User: A lone tyrosine sits among the alanines, valines and polar residues of a site on antibiotic biosynthesis monooxygenase, from the Terrabacteria group. What suits a 77-residue minibinder here?

Target: MSEITVVATIHPKPGHADALIREMQANAANVHNEPGCLHYTYHRGIDDPDAIVVIERWASEAALQDHAAAPHMAAFSARAQEHRDAPADVVRYEMVPIDGDPAKSHF

Starting binder: MVDEDERERRRRIRQASLWIVYIIRASQYPEVPAAEIGQALEKLLEIIEGFSDEDLEEVVRESFRILRRNPGSFPFQ

The predicted pose of the binder on its target:
């Protein structure tokens, strides 16, 4: 039952950030419909609009692997390829428990 | 001017490192088409053209650092 937090850094080609974000947005419902997806949000840098990160929570390691292997992710990757300079840099975390307000200790 | 060149150099080193990581991970998964891996290799070779030995050493170190951080990750582009 180890939930996994993921931070994925996305690397658009210069001038392609808007197009890449549109492809990501078009795929969001597919990701949200995955049974193990607990959170999946996109974030754009306030000071650098080409800095894009995805913040994710997955119910288990198996859920994350199912996500990685999902046909809609392969389809998204194919559509996004022309807009990216590099593959995503994906880092996995375990959320550190906090003894405090539950509404502020979990996302 | 020098700061801008160094920023661009660091970007290209990171770019190359991420393509190397992708190639290594993707080659372990039969569902990734061979053509996709070949395209990633072509991009890597374009990026590292003209790299100094020092640049290539940094690419290798960064690639290894990324691989150790995420040993079980499926290759996302």
């Amino acid at each position: 039952m180890s939930e996994i937090t993921v931070v994925a850094t996305i690397h658009p080609k210069p001038g392609h950030a808007d197009a890449l974000i549109r492809e990501m947005q078009a795929n969001a419902a597919n990701v949200h419909n995955e049974p193990g997806c607990l959170h999946y949000t996109y974030h754009r840098g306030i000071d650098d609009p080409d800095a894009i990160v995805v913040i994710e929570r997955w119910a288990s390691e198996a859920a994350l692997q199912d996500h990685a292997a999902a046909p809609h992710m392969a389809a998204f990757s194919a559509r996004a390829q022309e807009h990216r300079d590099a593959p995503a840099d994906v880092v996995r975390y375990e959320m550190v428990p906090i003894d405090g307000d539950p509404a502020k200790s979990h996302f | 001017m020098v700061d801008e060149d160094e920023r661009e150099r660091r970007r290209r080193i990171r770019q190359a490192s991420l393509w190397i990581v992708y190639i290594i991970r993707a080659s372990q998964y039969p569902e990734v088409p061979a053509a996709e891996i070949g395209q990633a290799l072509e991009k890597l070779l374009e990026i590292i053209e003209g790299f100094s030995d020092e640049d290539l050493e940094e690419v290798v170190r960064e690639s290894f650092r990324i691989l150790r951080r995420n040993p079980g990750s499926f290759p996302f582009q």

Expert: All structures and binding effects here are computed, not measured. Each variant is compared with the template, the best design so far, and its substitutions carry forward only if it improves on that. The starting binder has no reliable placement on the target. Residues belong to the binder unless I call them the target's.

User: How would R to D at position 11, in helix 1, and G to Y at loop position 72 change predicted engagement with the target?

Expert: Neither original residue has dependable contacts. Predicted engagement stays about the same, and the binder's placement remains uncertain.

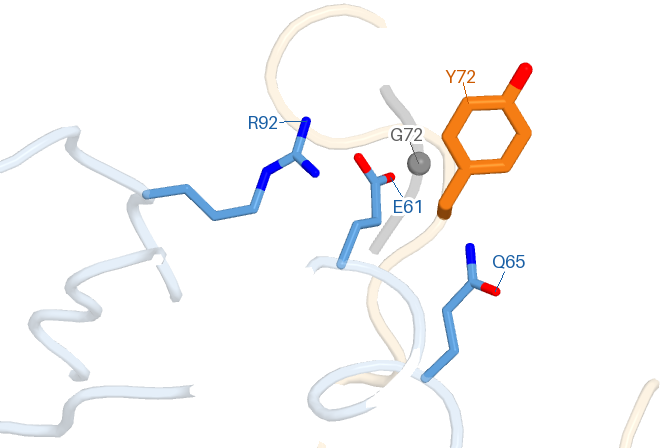
G to Y at position 72 near target E61, Q65 and R92, with the old side chain gray, the new one orange and target residues blue. Only one of the repeated predictions is pictured each time, with dashes for its possible hydrogen bonds; the discussion ignores those that don't recur across predictions.

User: Are R to S at position 14, in helix 1, and I to L at position 66, in helix 3, expected to raise affinity?

Expert: No, predicted affinity is essentially unchanged. Contacts cannot be assigned before or after.

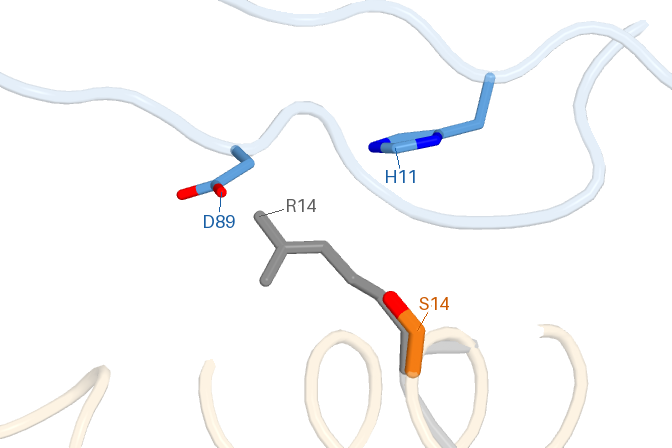
R to S at position 14, with target H11 and D89.

User: Are L to W at position 18, in helix 1, and N to K at loop position 70 predicted to strengthen or weaken binding?

Expert: Neither old residue has a clear partner. The pair is predicted to weaken binding, with no trustworthy structure to explain why.

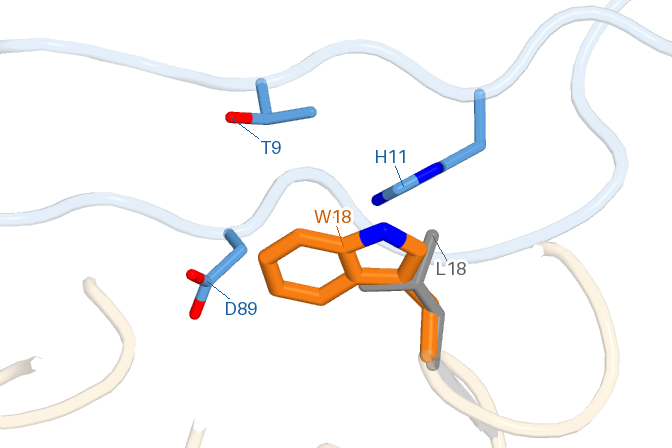
L to W at position 18 near target T9, H11 and D89, with the old binder overlaid on the new pose.

User: Would a variant with W to M at position 19, in helix 1, and Q to Y at position 39, in helix 2, be expected to bind less well than the template?

Expert: No, about as well in the prediction. Where either version docks is unclear.

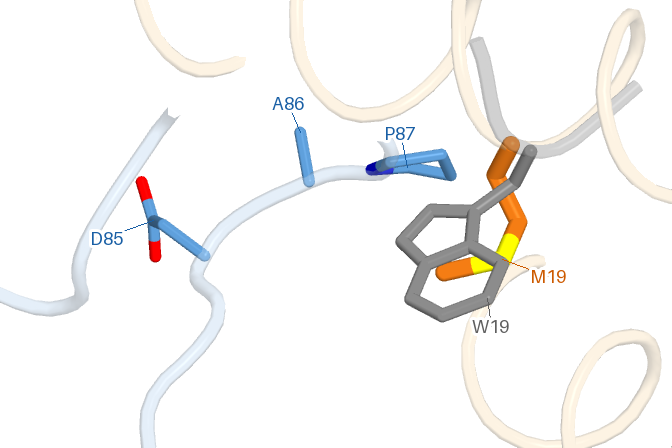
W to M at position 19, with target D85, A86 and P87.

User: Would weaker binding be predicted for L to Q at position 18 and W to Y at position 19?

Expert: Yes, weaker binding is predicted. Helix 1 loses hydrophobic surface, which might matter, but both old and new contacts are unresolved.

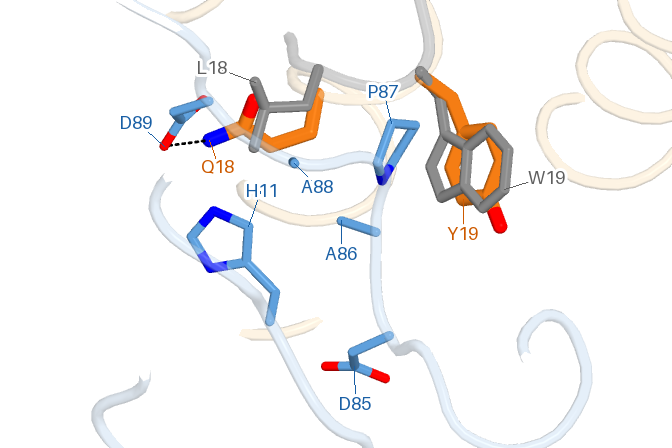
L to Q at position 18 and W to Y at position 19, with target H11 and D85 through D89.

User: How would R to E at position 69, in helix 3, and N to L at position 70 alter modelled engagement?

Expert: They weaken predicted engagement. One reverses a charge and the other removes an amide, but neither design docks reliably enough to show a cause.

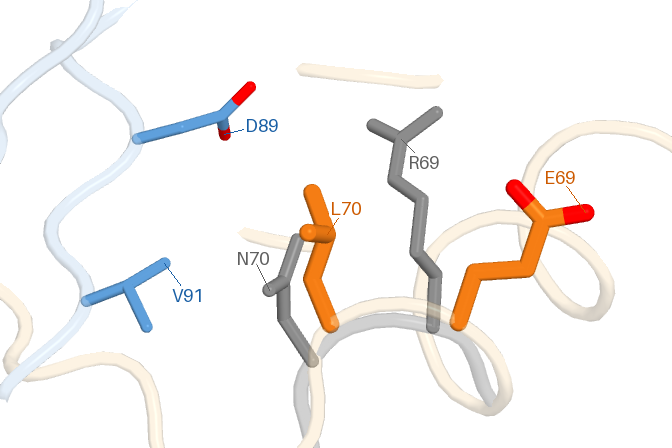
R to E at position 69 and N to L at position 70 near target D89 and V91, with the old binder overlaid.

User: Are G to N at position 72 and Q to T at position 77, the C-terminus, predicted to be gain-of-affinity substitutions?

Expert: The old residues have no definite partners, and predicted affinity stays level. N72 makes no lasting contact, while T77 only grazes target A88.

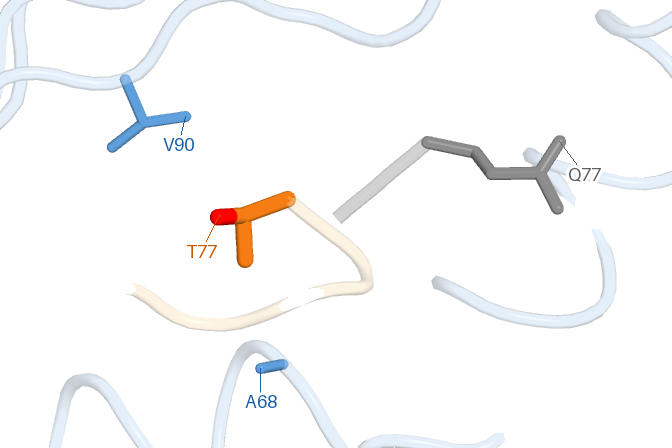
Q to T at position 77 near target A68 and V90, with the old binder overlaid.

User: Do F to R at position 74 and Q to N at position 77, both in the tail loop, strengthen or weaken predicted binding?

Expert: Neither; predicted binding is similar. The tail's contacts are uncertain in both designs.

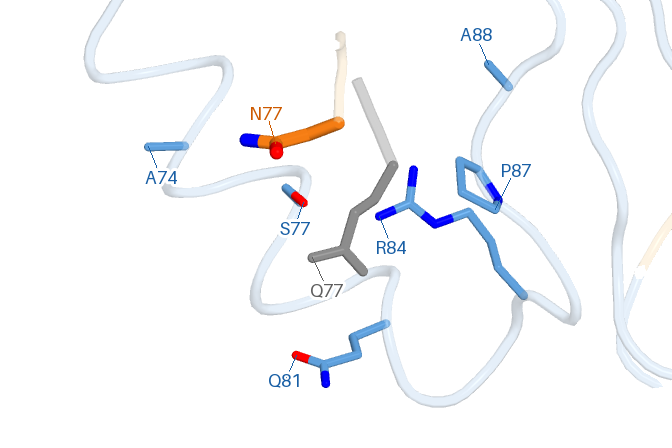
Q to N at position 77, with target S77, Q81, R84 and P87.

User: Would Q to Y at position 15, in helix 1, with Q to T at position 77 be expected to bind less well than the template?

Expert: Neither glutamine has an established contact. The variant is predicted to bind far better and becomes the template. Y15 rests against target H11, D85 and A86, while T77 lightly touches a pocket including target V6, Y40, E56 and H67. T77 brings no gain in its earlier pairing, so the broad tyrosine ring plausibly helps seat the binder, though it is not tested alone.

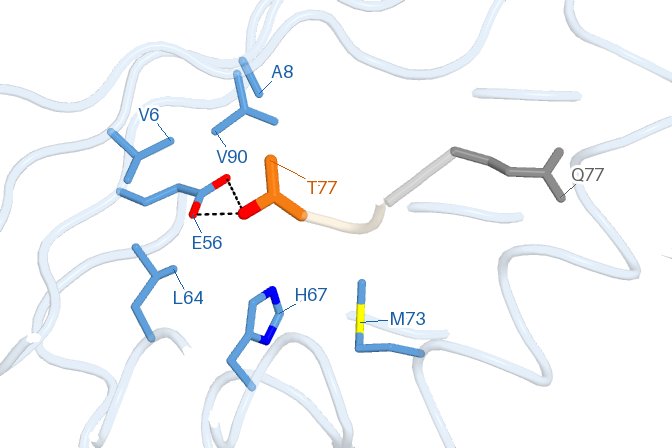
Q to T at position 77 near target V6, E56, H67 and V90, with the old binder overlaid.

User: Would weaker binding be expected from Y to W at position 22, in helix 1, and E to L at position 36, in helix 2?

Expert: Y22 hydrogen-bonds to target S77 and lies against target P87. E36 touches target S77 and A78, hydrogen-bonds with target S77 and Q81, and forms a salt bridge with target R84. Comparable binding is expected. W22 keeps only target P87, L36 contacts target S77, A78 and Q81, and F74 gains target L64. Added packing may offset the lost polar bonds.

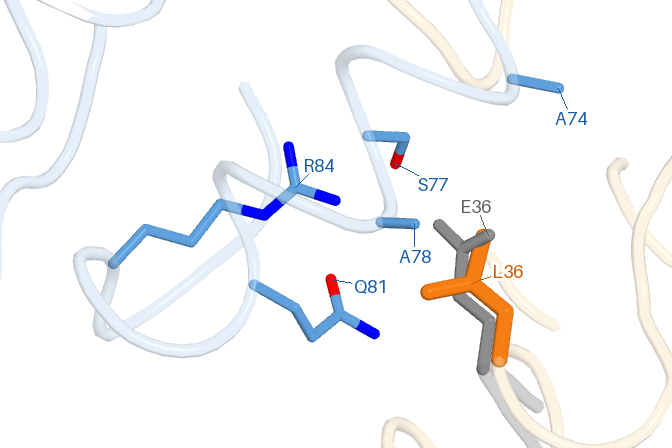
E to L at position 36, with target S77, A78, Q81 and R84.

User: How would E to L at position 36 with P to S at loop position 71 change computed engagement?

Expert: E36 holds those same contacts, and P71 brushes target R92. Predicted engagement strengthens, making this the template. L36 sits against target S77 and A78, and S71 still only brushes target R92. Elsewhere, R14 gains a hydrogen bond to target H11 and P75 meets target H67, while F74 and F76 lose some packing. Leucine may suit this alanine-rich target helix, but neither substitution is isolated.

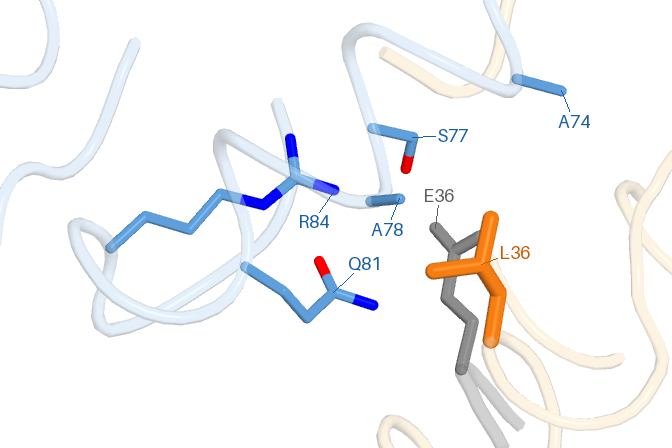
E to L at position 36, with target A74, S77, A78 and R84.

User: Is a gain in affinity predicted with E to G at loop position 31 and N to S at position 70?

Expert: E31 skims target A69 and A74, and N70 hydrogen-bonds to the backbone of target V90. Predicted affinity is about unchanged. G31 has no stable contact, S70 grazes target V90 and R92, and P75 leaves target H67. The N70 bond seems dispensable here.

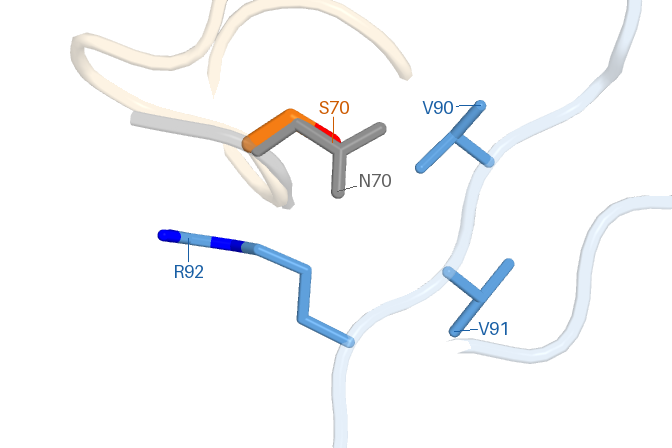
N to S at position 70, with target V90, V91 and R92.

User: Are Y to M at position 22 and R to L at position 69 predicted to strengthen or weaken binding?

Expert: Y22 engages target S77 and P87, while R69 forms a salt bridge with target D89 and leans on target V91. Binding is predicted to weaken greatly. M22 retains target P87, and L69 makes a backbone hydrogen bond with target R92. Other contacts shift, including the loss of R14's bond to target H11. Removing both the tyrosine's hydrogen bond and the salt bridge is a likely cause.

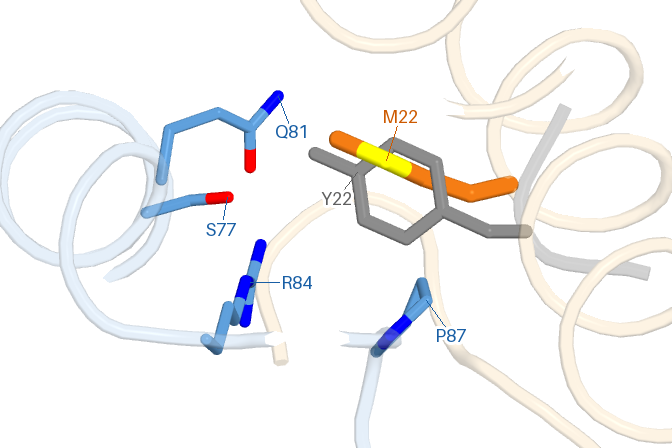
Y to M at position 22, with target S77, Q81, R84 and P87.

User: Would R to E at position 69 with F to S at position 74 be expected to bind less well than the template?

Expert: R69 pairs with target D89, and F74 rests on target V90. Yes, it is predicted to bind less well. E69 only grazes target R92 and S74 meets target A68. New hydrogen bonds from S71 and S73 to target R92 apparently cannot compensate for reversing the charge and removing the ring.

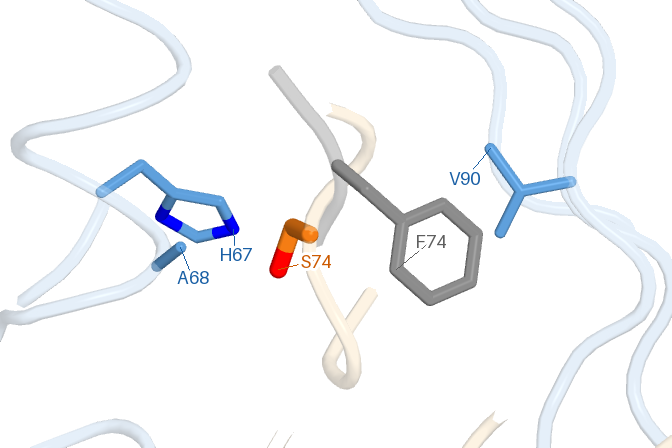
F to S at position 74, with target H67, A68 and V90.

User: Would weaker binding be predicted for F to L at position 74 and P to G at position 75?

Expert: Both old residues contact target V90, and P75 also meets target L64 and H67. Comparable binding is predicted. Neither replacement holds a steady contact, and Y22 loses its bond to target S77, so the contacts do not explain this tolerance.

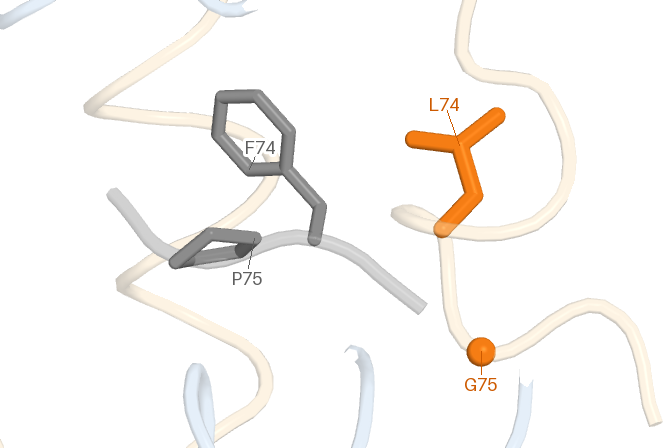
F to L at position 74 and P to G at position 75, with the old binder overlaid and no target residue close enough to draw.

User: How would Y to Q at position 22 and L to I at position 36 affect predicted engagement?

Expert: Y22 contacts target S77 and P87, and L36 covers target S77 and A78. Modelled engagement weakens. Q22 keeps target P87 without the hydrogen bond, and I36 shifts to target A74 and S77. G72 gains a backbone bond with target Q65, while P75 leaves target H67. The missing ring or isoleucine's different branching could worsen the fit.

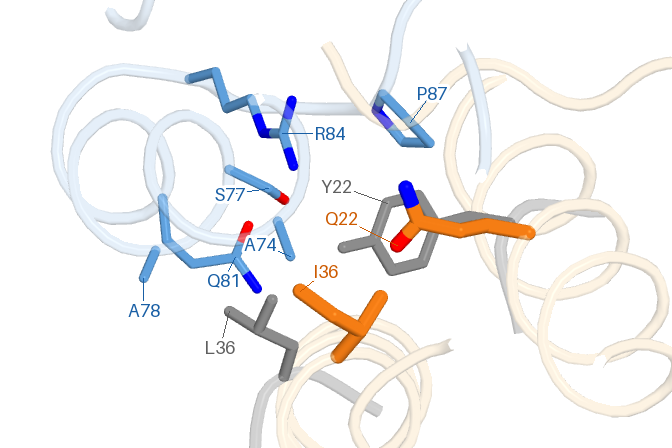
Y to Q at position 22 and L to I at position 36, with target A74, S77, A78 and P87.

User: Are K to D at position 43, in helix 2, and R to Y at position 69 expected to raise affinity?

Expert: K43 lies against target Q81 and bonds to its backbone, close to the like charge of target K13. R69 contacts target D89 and V91. No, predicted affinity falls. D43 hydrogen-bonds to target Q81, Y69 finds no steady partner, and Y15 replaces R14 in bonding to target H11. Losing the salt bridge may outweigh any relief from repulsion.

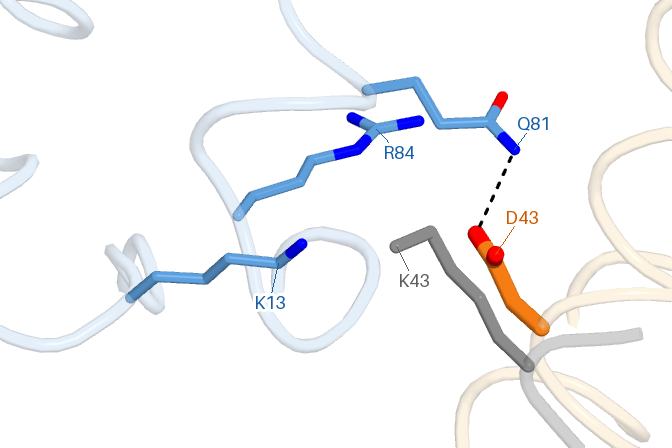
K to D at position 43, with target K13, Q81 and R84.

User: Are K to A at position 43 and F to P at position 74 predicted to strengthen or weaken binding?

Expert: K43 sits by target Q81 and K13, and F74 on target V90. The pair is predicted to strengthen binding and is kept. A43 just reaches target Q81, while P74 nestles against target L64 and A68. E31 gains packing with target A69, P33 with target A74, and Q39 adds a backbone bond with target Q81, though P75 leaves target H67. Reduced repulsion and a stiffer tail may both contribute.

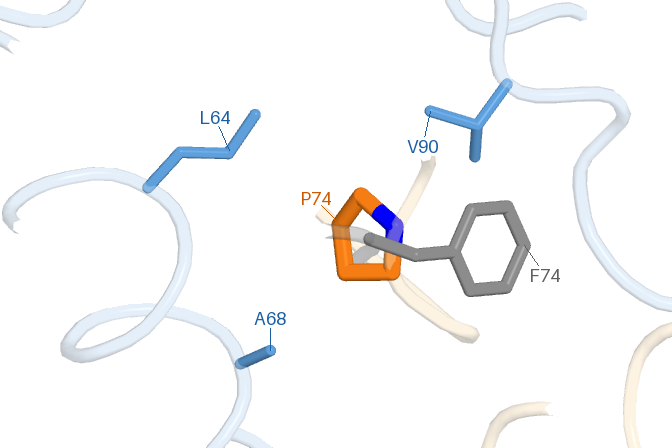
F to P at position 74, with target L64, A68 and V90.

User: Which design is best overall?

Expert: This last variant, which carries Y15, L36, A43, S71, P74 and T77 and is predicted to bind far better than the start, with a confidently modelled interface.

Its sequence: MVDEDERERRRRIRYASLWIVYIIRASQYPEVPAALIGQALEALLEIIEGFSDEDLEEVVRESFRILRRNSGSPPFT

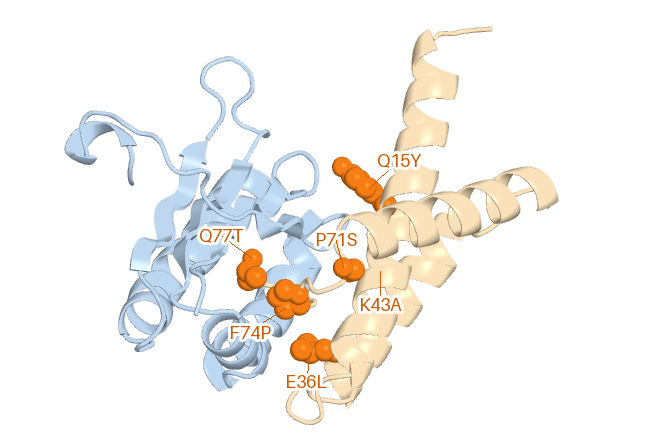
The final complex, with the target pale blue, the binder pale orange and side chains that differ from the start as orange spheres.

User: What does this target want from a binder?

Expert: The predictions favor aromatic side chains on helix 1: Y15 against target H11, D85 and A86, and a ring at position 22 beside target P87. L18 and W19 extend that packing. They also favor leucine at position 36 against target A74, S77 and A78, and positive charge near target D89, supplied by R69 and R14.

A small neutral residue at position 43 is favored together with proline at 74. In the tail, F76 lies against target A68, M73 and S77, while T77 hydrogen-bonds to target E56 and makes backbone bonds with target Y40 and H67.

Above all, the predictions argue against replacing R69, since every variant that does so fares worse, as do those that replace L18 or remove the ring at position 22. All substitutions come in pairs, so these single-position preferences remain inferences.